Substitutions in a minibinder against a Microbulbifer STAS/SEC14 protein

The target was a STAS/SEC14 domain-containing protein from Microbulbifer, and the sequence used may represent just one domain of it. The site spanned several helices, neighboring strands and their connecting loops.

Target sequence: MPSSIEPLGEPVQEKAVSFQVRFNAATRVVNIGFFDRVDGAEKHAAVRQVAEKYGHLHPLLVLADVRKADIQMSLEERRALGSYIAHLPGISQGRFAVLHAPEYNANVVIDSAARKEGLALMEFVTEQAAEHWLIGDEH

The starting binder, 68 residues with two helices: MERSGETPEQRRERERLDREDLEQIARLEEQLDGLSDEGPERAKAEAILRALIKAKARYLIRQEAARQ

Co-folded model of the target and the binder:
């Protein structure tokens, strides 16, 4: 299994990165896509990358896409991540849409912990609805 | 509220229901963490969790398709 970021020119395997952060300049939404097996280190790395690159944005609008993610974290790790996100400078004032597969929200425990601690977070099953909620006239 | 025709009151109610569903599903995940890998209690909790997840998914699909 890939560890996280990086191996070099990849011996023969593709990158082991299980997430990608992209910024849509037209909508100002930060998209985090998670793919395949995602462990706690990768979740933290994604959150830190958003905080470092976009934590200065006001508003910070994040779409976290977990439709293709298999979260490999214990429940304790998931709760701790939710709490971490809710208090991380640059992130905690953001607005988060979690886009999940209709049959299962891989992020549910993380989302619940973060929302209990005040993070502005809602869950969606279509990209259109998630983006609409993020871009709406509530700031 | 949005051009979808949703009123502010409808939006608040939707958001309240979403929070309640999220918390219920998360509590069931926590219950499963405390159970052995097999057994009738685990099987029941997993069945309830699957049912709740499916019900929430159908609700979200309908709400988001209705958009307006």
């Amino acid at each position: 299994m890939p560890s996280s970021i990086e191996p070099l020119g990849e011996p023969v395997q593709e990158k082991a990165v299980s997430f990608q952060v992209r910024f849509n300049a037209a909508t100002r939404v930060v998209n985090i896509g998670f793919f395949d097996r995602v462990d706690g280190a990768e979740k933290h790395a994604a959150v830190r990358q958003v905080a470092e690159k976009y934590g200065h944005l006001h508003p910070l609008l994040v779409l976290a896409d977990v439709r293709k993610a298999d979260i490999q974290m214990s429940l304790e790790e998931r709760r701790a991540l939710g709490s971490y996100i809710a208090h991380l400078p640059g992130i905690s004032q953001g607005r988060f849409a979690v886009l999940h597969a209709p049959e299962y929200n891989a992020n549910v425990v993380i989302d619940s912990a973060a929302r209990k601690e005040g993070l502005a977070l809602m869950e969606f099953v279509t990209e259109q609805a998630a983006e609409h909620w993020l871009i709406g006239d509530e700031h | 509220m949005e051009r979808s025709g949703e009123t502010p009151e409808q939006r608040r109610e939707r958001e309240r229901l979403d929070r309640e569903d999220l918390e219920q599903i998360a509590r069931l995940e926590e219950q499963l963490d405390g159970l052995s890998d097999e057994g009738p209690e685990r099987a029941k909790a997993e069945a309830i969790l699957r049912a709740l997840i499916k019900a929430k998914a159908r609700y979200l699909i309908r709400q988001e398709a209705a958009r307006q």

All structures and outcomes here were computed, so better and worse describe the predicted quality of an interface, untested by experiment. Each variant was built on the best design so far, the incumbent, and compared with it. Below, residues numbered up to 68 are the binder's, and higher numbers are the target's.

The first variant was R19→L/I53→L. On the binder's first helix, R19 lay against the similarly charged target R115, while I53 on the second touched target Y104. The pair ranked worse. No reliable binding arrangement emerged, so neither substitution could be singled out.

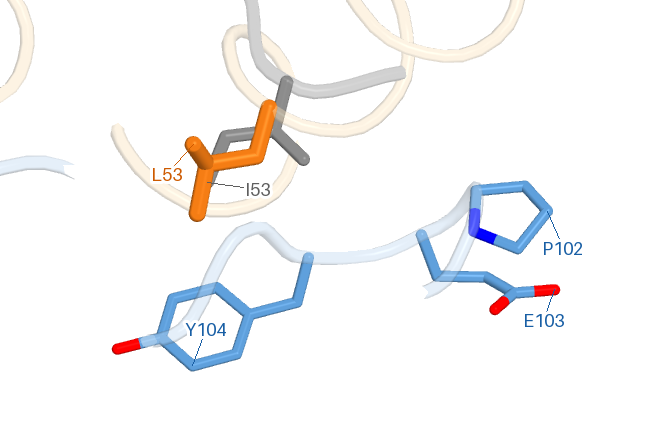
I53→L near target P102, E103 and Y104, with the old side chain gray, the new one orange and target residues blue. In every panel, a dashed line is a polar contact in that particular model; the text goes by what most predictions agree on, which may be fewer bonds.

L22→M changed a first-helix leucine that sat among target V108, D111, S112, R115 and E123. It produced a large predicted gain and became the incumbent. Methionine traded V108 for L121 and kept the other contacts, while binder D18 gained a hydrogen bond to the E123 backbone. A longer, unbranched side chain probably fitted this recess more easily.

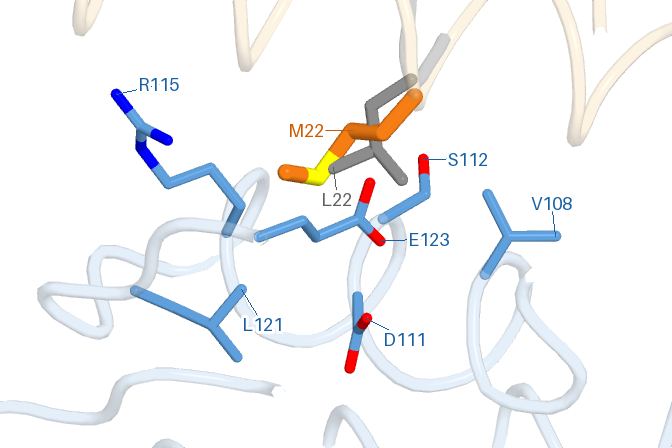
L22→M among target V108, D111, S112, R115, L121 and E123.

R19→E/M22→F reversed the charge beside target R115 and replaced the methionine lying against D111, S112, R115, L121 and E123. It ranked far worse, and the binder could not be placed with confidence. A rigid ring may have been too bulky for the recess, although the charge reversal could also have contributed.

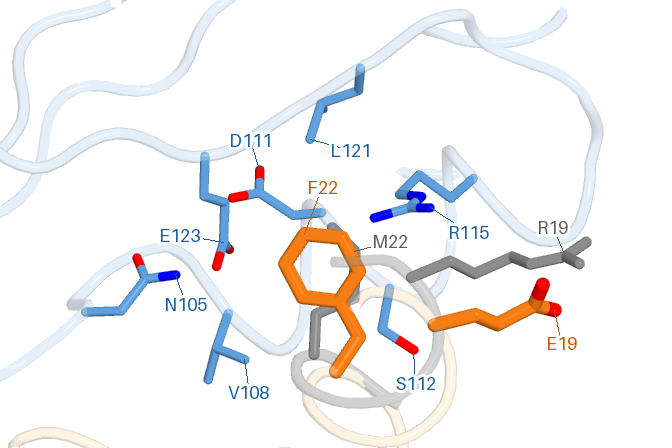
R19→E/M22→F with target D111, S112, R115, L121 and E123.

E15→Y replaced a first-helix glutamate that touched target M122, hydrogen-bonded to W133 and made a backbone hydrogen bond with R115. The result was a predicted loss. Tyrosine lay against M122 and W133 and kept the W133 bond, but the R115 bond disappeared. So did the D18 bond to E123 and the contacts of R14 with M122 and M22 with R115. In this pose, accommodating the ring apparently cost its neighbors too much.

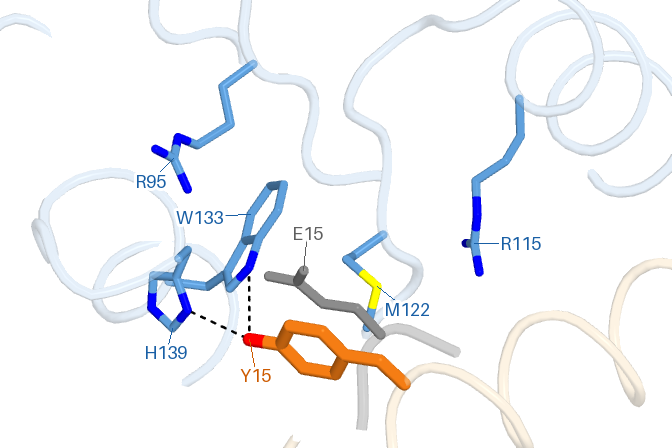
E15→Y with target R115, M122 and W133.

Next came E29→A/D37→E/A57→T. First-helix E29 touched target Y104 and V109, with a hydrogen bond to Y104, loop residue D37 had no consistent partner, and second-helix A57 rested on P102. This variant ranked far better, and all three substitutions were carried forward.

The binder shifted, putting A29 against target R79 and V109 and T57 against H100 and P102. Binder I25 and A26 reached S112 and E30 reached R79, while R14 and E15 left M122 and E15 lost its R115 bond. The small alanine plausibly let the helix settle closer as threonine filled space near H100, but their contributions were not separated.

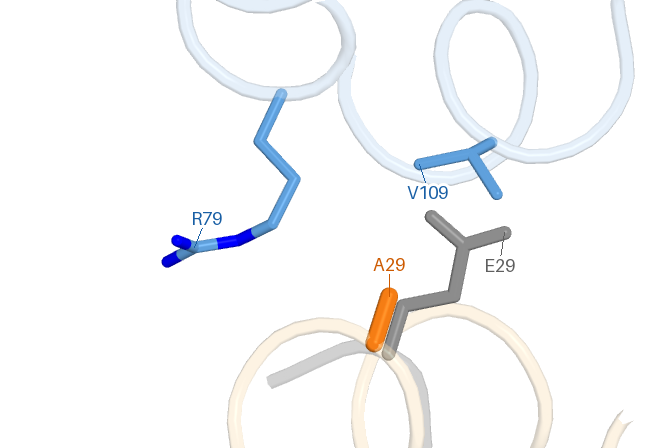
E29→A with target R79 and V109, the old binder superposed on the new pose.

A29→L enlarged the alanine facing target R79 and V109. It was predicted to destabilize the complex substantially. Leucine retained only V109, and the contacts of A26 with S112, E30 with R79 and D33 with E76 were lost. Farther along, E15 regained M122 and R11 approached the like-charged R95. Bulk at position 29 seemed to wedge the helix away from the target.

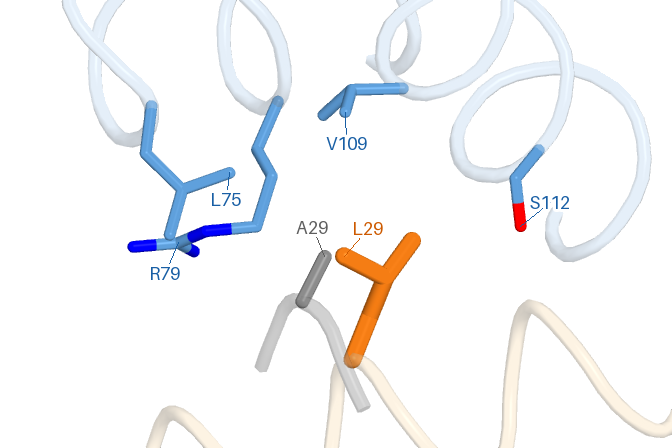
A29→L with target L75, R79, V109 and S112.

In D18→W/R19→D, the original first-helix aspartate formed a salt bridge with target R115 and touched M122, whereas R19 only grazed R115. The variant ranked worse. W18 lay against M122 and E123, and D19 took over the bridge, but M22 lost R115 and E30 lost its bridge to K116. Moving the acid along by one position may have drawn R115 away from the methionine.

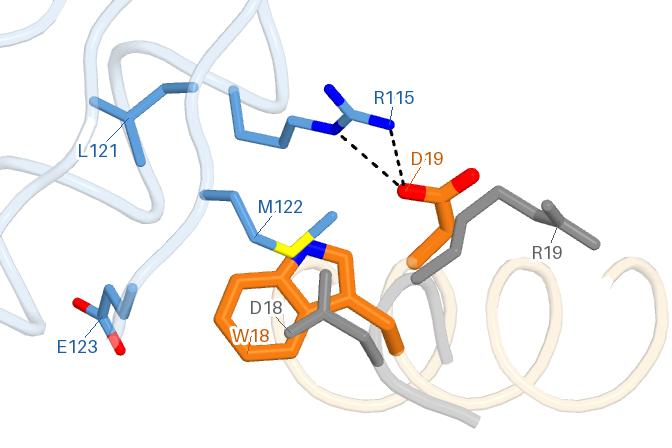
D18→W/R19→D with target R115, L121, M122 and E123.

R3→L/D33→S/K56→F altered a loop arginine with no lasting contact, a first-helix aspartate that touched target E76 and paired with R79, and a second-helix lysine paired with E123. A large predicted loss followed, with no dependable pose. Removing salt bridges from both helices at once was a possible cause.

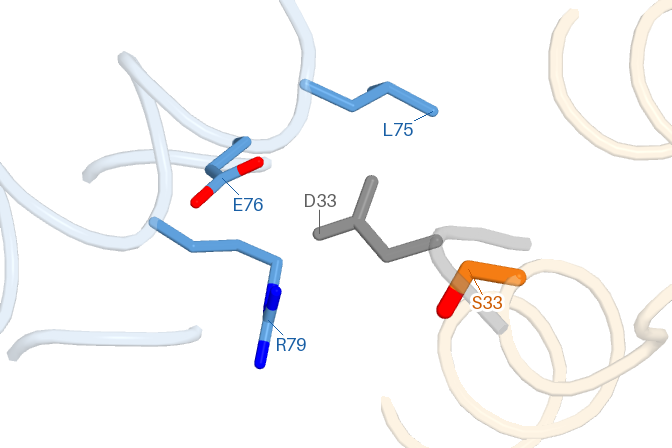
D33→S with target L75, E76 and R79, the variant superposed on the earlier pose.

R11→E/M22→A/D33→M changed first-helix residues that met, respectively, target E138, the D111/S112/R115 recess, and E76 and R79. It was predicted to diminish binding sharply. E11 had no regular partner, A22 lost D111, and M33 touched L75, E76 and R79 without a salt bridge. Binder A29 and E30 also lost R79, and K56 came near the positive R115. An underfilled recess and lost charge pairing could both have mattered.

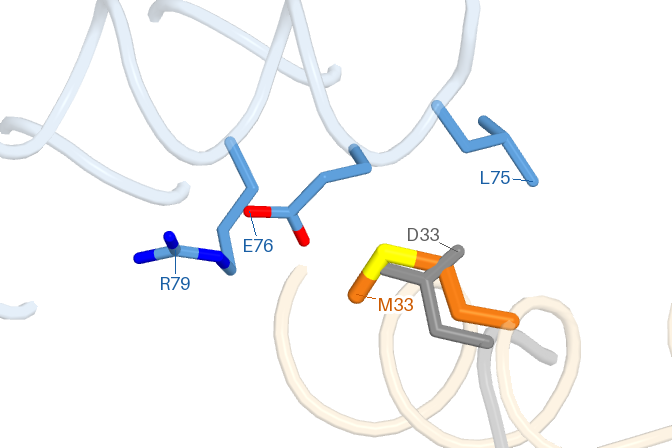
D33→M with target L75, E76 and R79.

R3→L was then made alone, in the N-terminal loop that had no stable hold on the target. The ranking was essentially unchanged, and the incumbent stayed. Leucine found no partner either, which suggested that the earlier loss with R3→L came from its companion substitutions.

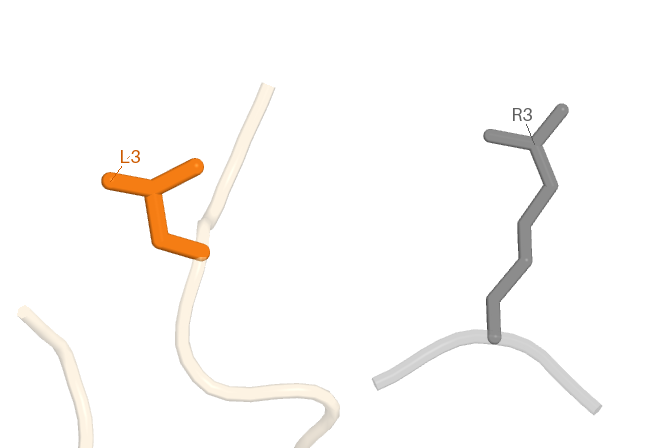
R3→L, the old binder superposed on the new pose, with no target residue close enough to draw.

E15→Y/G39→S changed a helix residue and a loop residue, neither of which consistently touched the target in the incumbent. The pair ranked better and became the new incumbent. Y15 rested on target M122 and hydrogen-bonded to E138, while S39 stayed out of the interface. Tyrosine was the likelier contributor, though serine could have affected the loop. The same tyrosine had brought a predicted loss before the pose shifted, perhaps because glutamate and its neighbors then had contacts to lose.

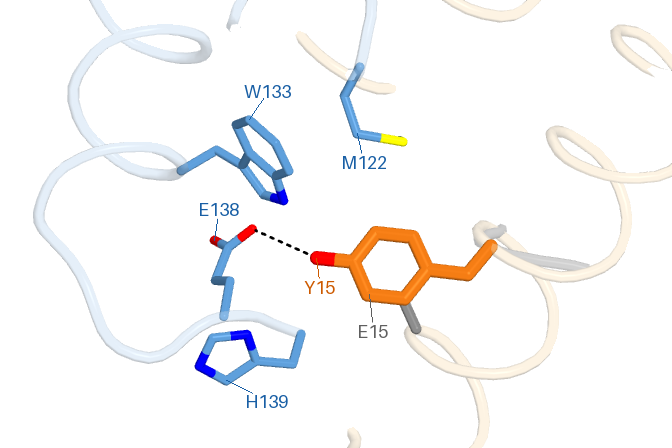
E15→Y with target M122, W133, E138 and H139.

R3→L was repeated on this incumbent, where R3 still lacked a partner. It ranked about level and was not kept. L3 remained unengaged, and binder E6 came near the like-charged target E138 without evident cost.

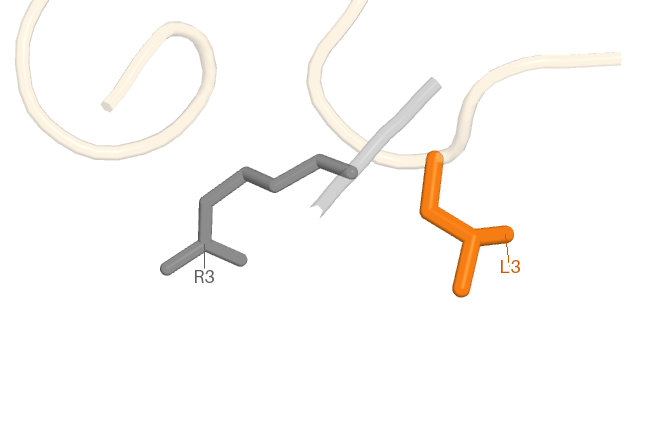
R3→L, with no target residue near enough to show.

E2→P/R19→I replaced a loop glutamate outside the interface and the arginine that brushed target R115. The predicted loss was large. P2 made no persistent contact, I19 still only brushed R115, and D33 added a contact with L75. The contacts did not explain this result.

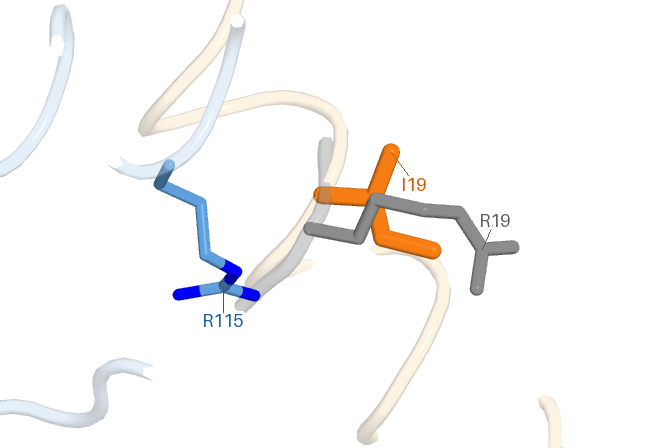
R19→I beside target R115.

Y15→E/M22→L/T57→A restored three starting residues, replacing those that met target M122 and E138, the recess around S112, and H100 and P102. It ranked far worse and yielded no trustworthy model of the complex. That agreed with the earlier predicted gain from methionine, without showing how much each reversal cost.

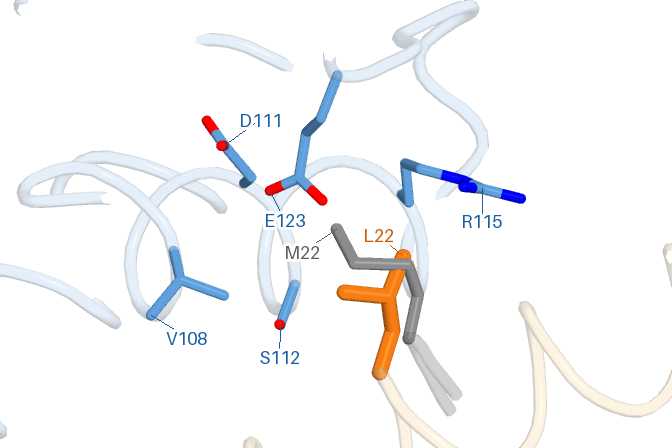
M22→L with target V108, D111, S112, R115 and E123.

I25→V/D33→T/E64→D involved both helices. I25 touched target V108 and S112, and D33 met E76 and R79. E64 lay against F124, V125 and A129, hydrogen-bonding to the backbone of V125 and T126 and to the T126 side chain. The variant was predicted to destabilize the complex greatly, and its placement was uncertain. Aspartate may have been too short to reach that loop, though the smaller valine and the removal of the charge facing R79 were also candidates.

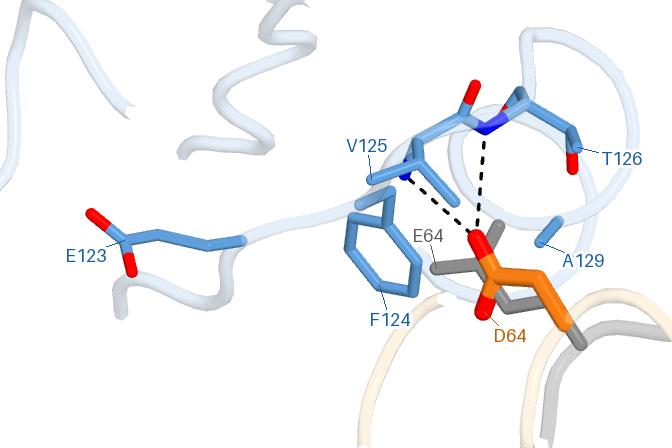
E64→D with target F124, V125, T126 and A129.

K56→F, on its own, replaced the lysine that formed a salt bridge with target E123. It ranked far worse. Phenylalanine touched V108 and E123, and new contacts appeared elsewhere, including L49 with L75 and a T57 hydrogen bond to N105. However, D18 lost its bridge to R115, A29 left V109 and T57 left H100. The ring probably both deprived E123 of a countercharge and disturbed the surrounding fit.

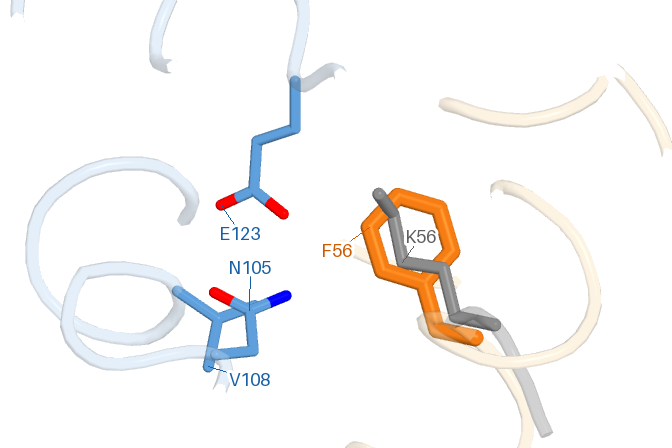
K56→F with target N105, V108 and E123.

D18→N/D33→S neutralized the aspartates paired with target R115 and R79. This was predicted to diminish binding. N18 kept M122 without the salt bridge, and S33 touched and hydrogen-bonded to R79. Despite additions such as Y15 against W133, A29 lost V109 and T57 lost P102. Weaker attraction to the target's arginines was a likely explanation.

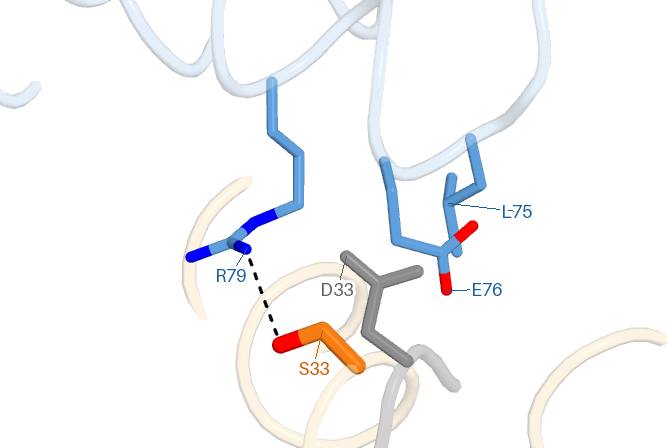
D33→S, from the paired substitution, with target L75, E76 and R79.

D33→S alone replaced the aspartate that touched target E76 and bridged to R79. The ranking hardly moved, and the incumbent kept D33. Serine's hydrogen bond to R79 apparently sufficed. This pointed to D18→N, alone or in combination, as the source of the preceding loss.

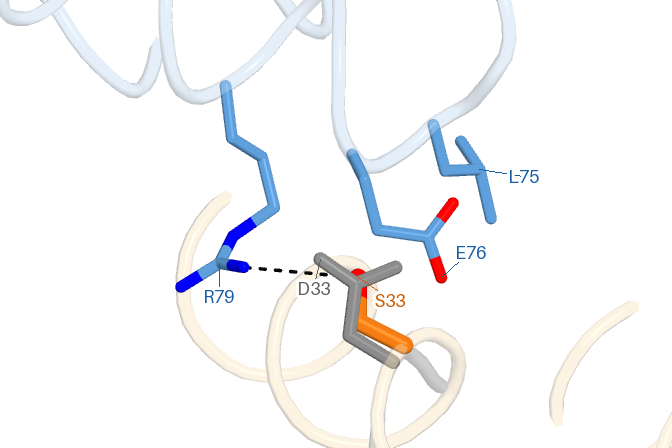
D33→S alone, with target L75, E76 and R79.

R19→I/D33→S/K56→F replaced the arginine skimming target R115 and the salt-bridge partners of R79 and E123. It brought a large predicted loss. The binder moved, none of the new residues held a consistent contact, and A29 lost V109. K56→F had been costly by itself and could have accounted for much of this.

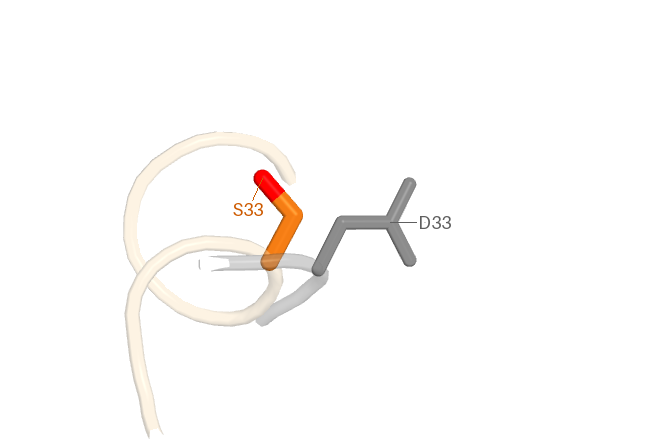
D33→S, the old binder superposed on the new pose, with no target residue within drawing range.

The best design overall was the incumbent established by E15→Y/G39→S, carrying E15→Y/L22→M/E29→A/D37→E/G39→S/A57→T in total. It ranked far better than the start, and its interface was predicted with confidence.

Final sequence: MERSGETPEQRRERYRLDREDMEQIARLAEQLDGLSEESPERAKAEAILRALIKAKTRYLIRQEAARQ

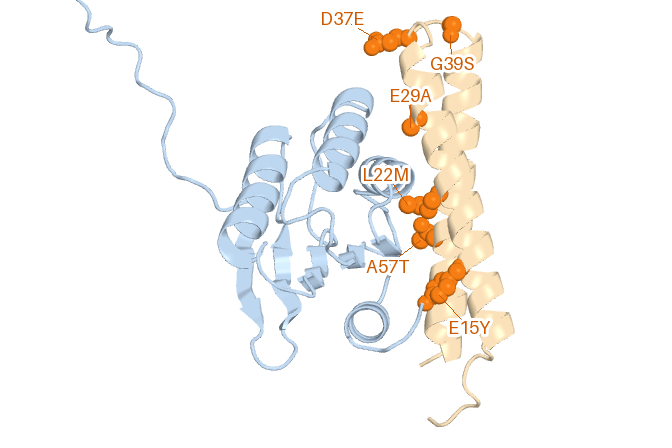
The whole final complex, with the target pale blue, the binder pale orange and side chains that differ from the start as orange spheres.

For this target, the predictions favored a closely seated first helix. That meant flexible methionine at 22 against target D111, S112 and R115, and a small residue at 29 against R79 and V109, both supported by single substitutions. I25 and A26 lay between them, over V108 and S112. In that pose, tyrosine at 15 appeared to suit M122 and E138.

Around this core, the predictions favored complementary charges: lysine at 56 for target E123 and, less directly shown, an acid at 18 for R115. Position 33 accepted either aspartate or a hydrogen-bonding serine opposite R79. The final model also paired E30 with K116, and R14 and R67 with E138. Its second helix placed T57 against H100 and P102, hydrophobic L60 and I61 over V125, and E64 at the V125 and T126 backbone, although none of these was tested alone.

The clearest things to avoid were a bulky leucine at 29 and an aromatic ring in place of K56. Variants that replaced M22, D18 or R19, or shortened I25 and E64, also ranked worse, but always carried other substitutions, so keeping those residues was the cautious reading of the predictions.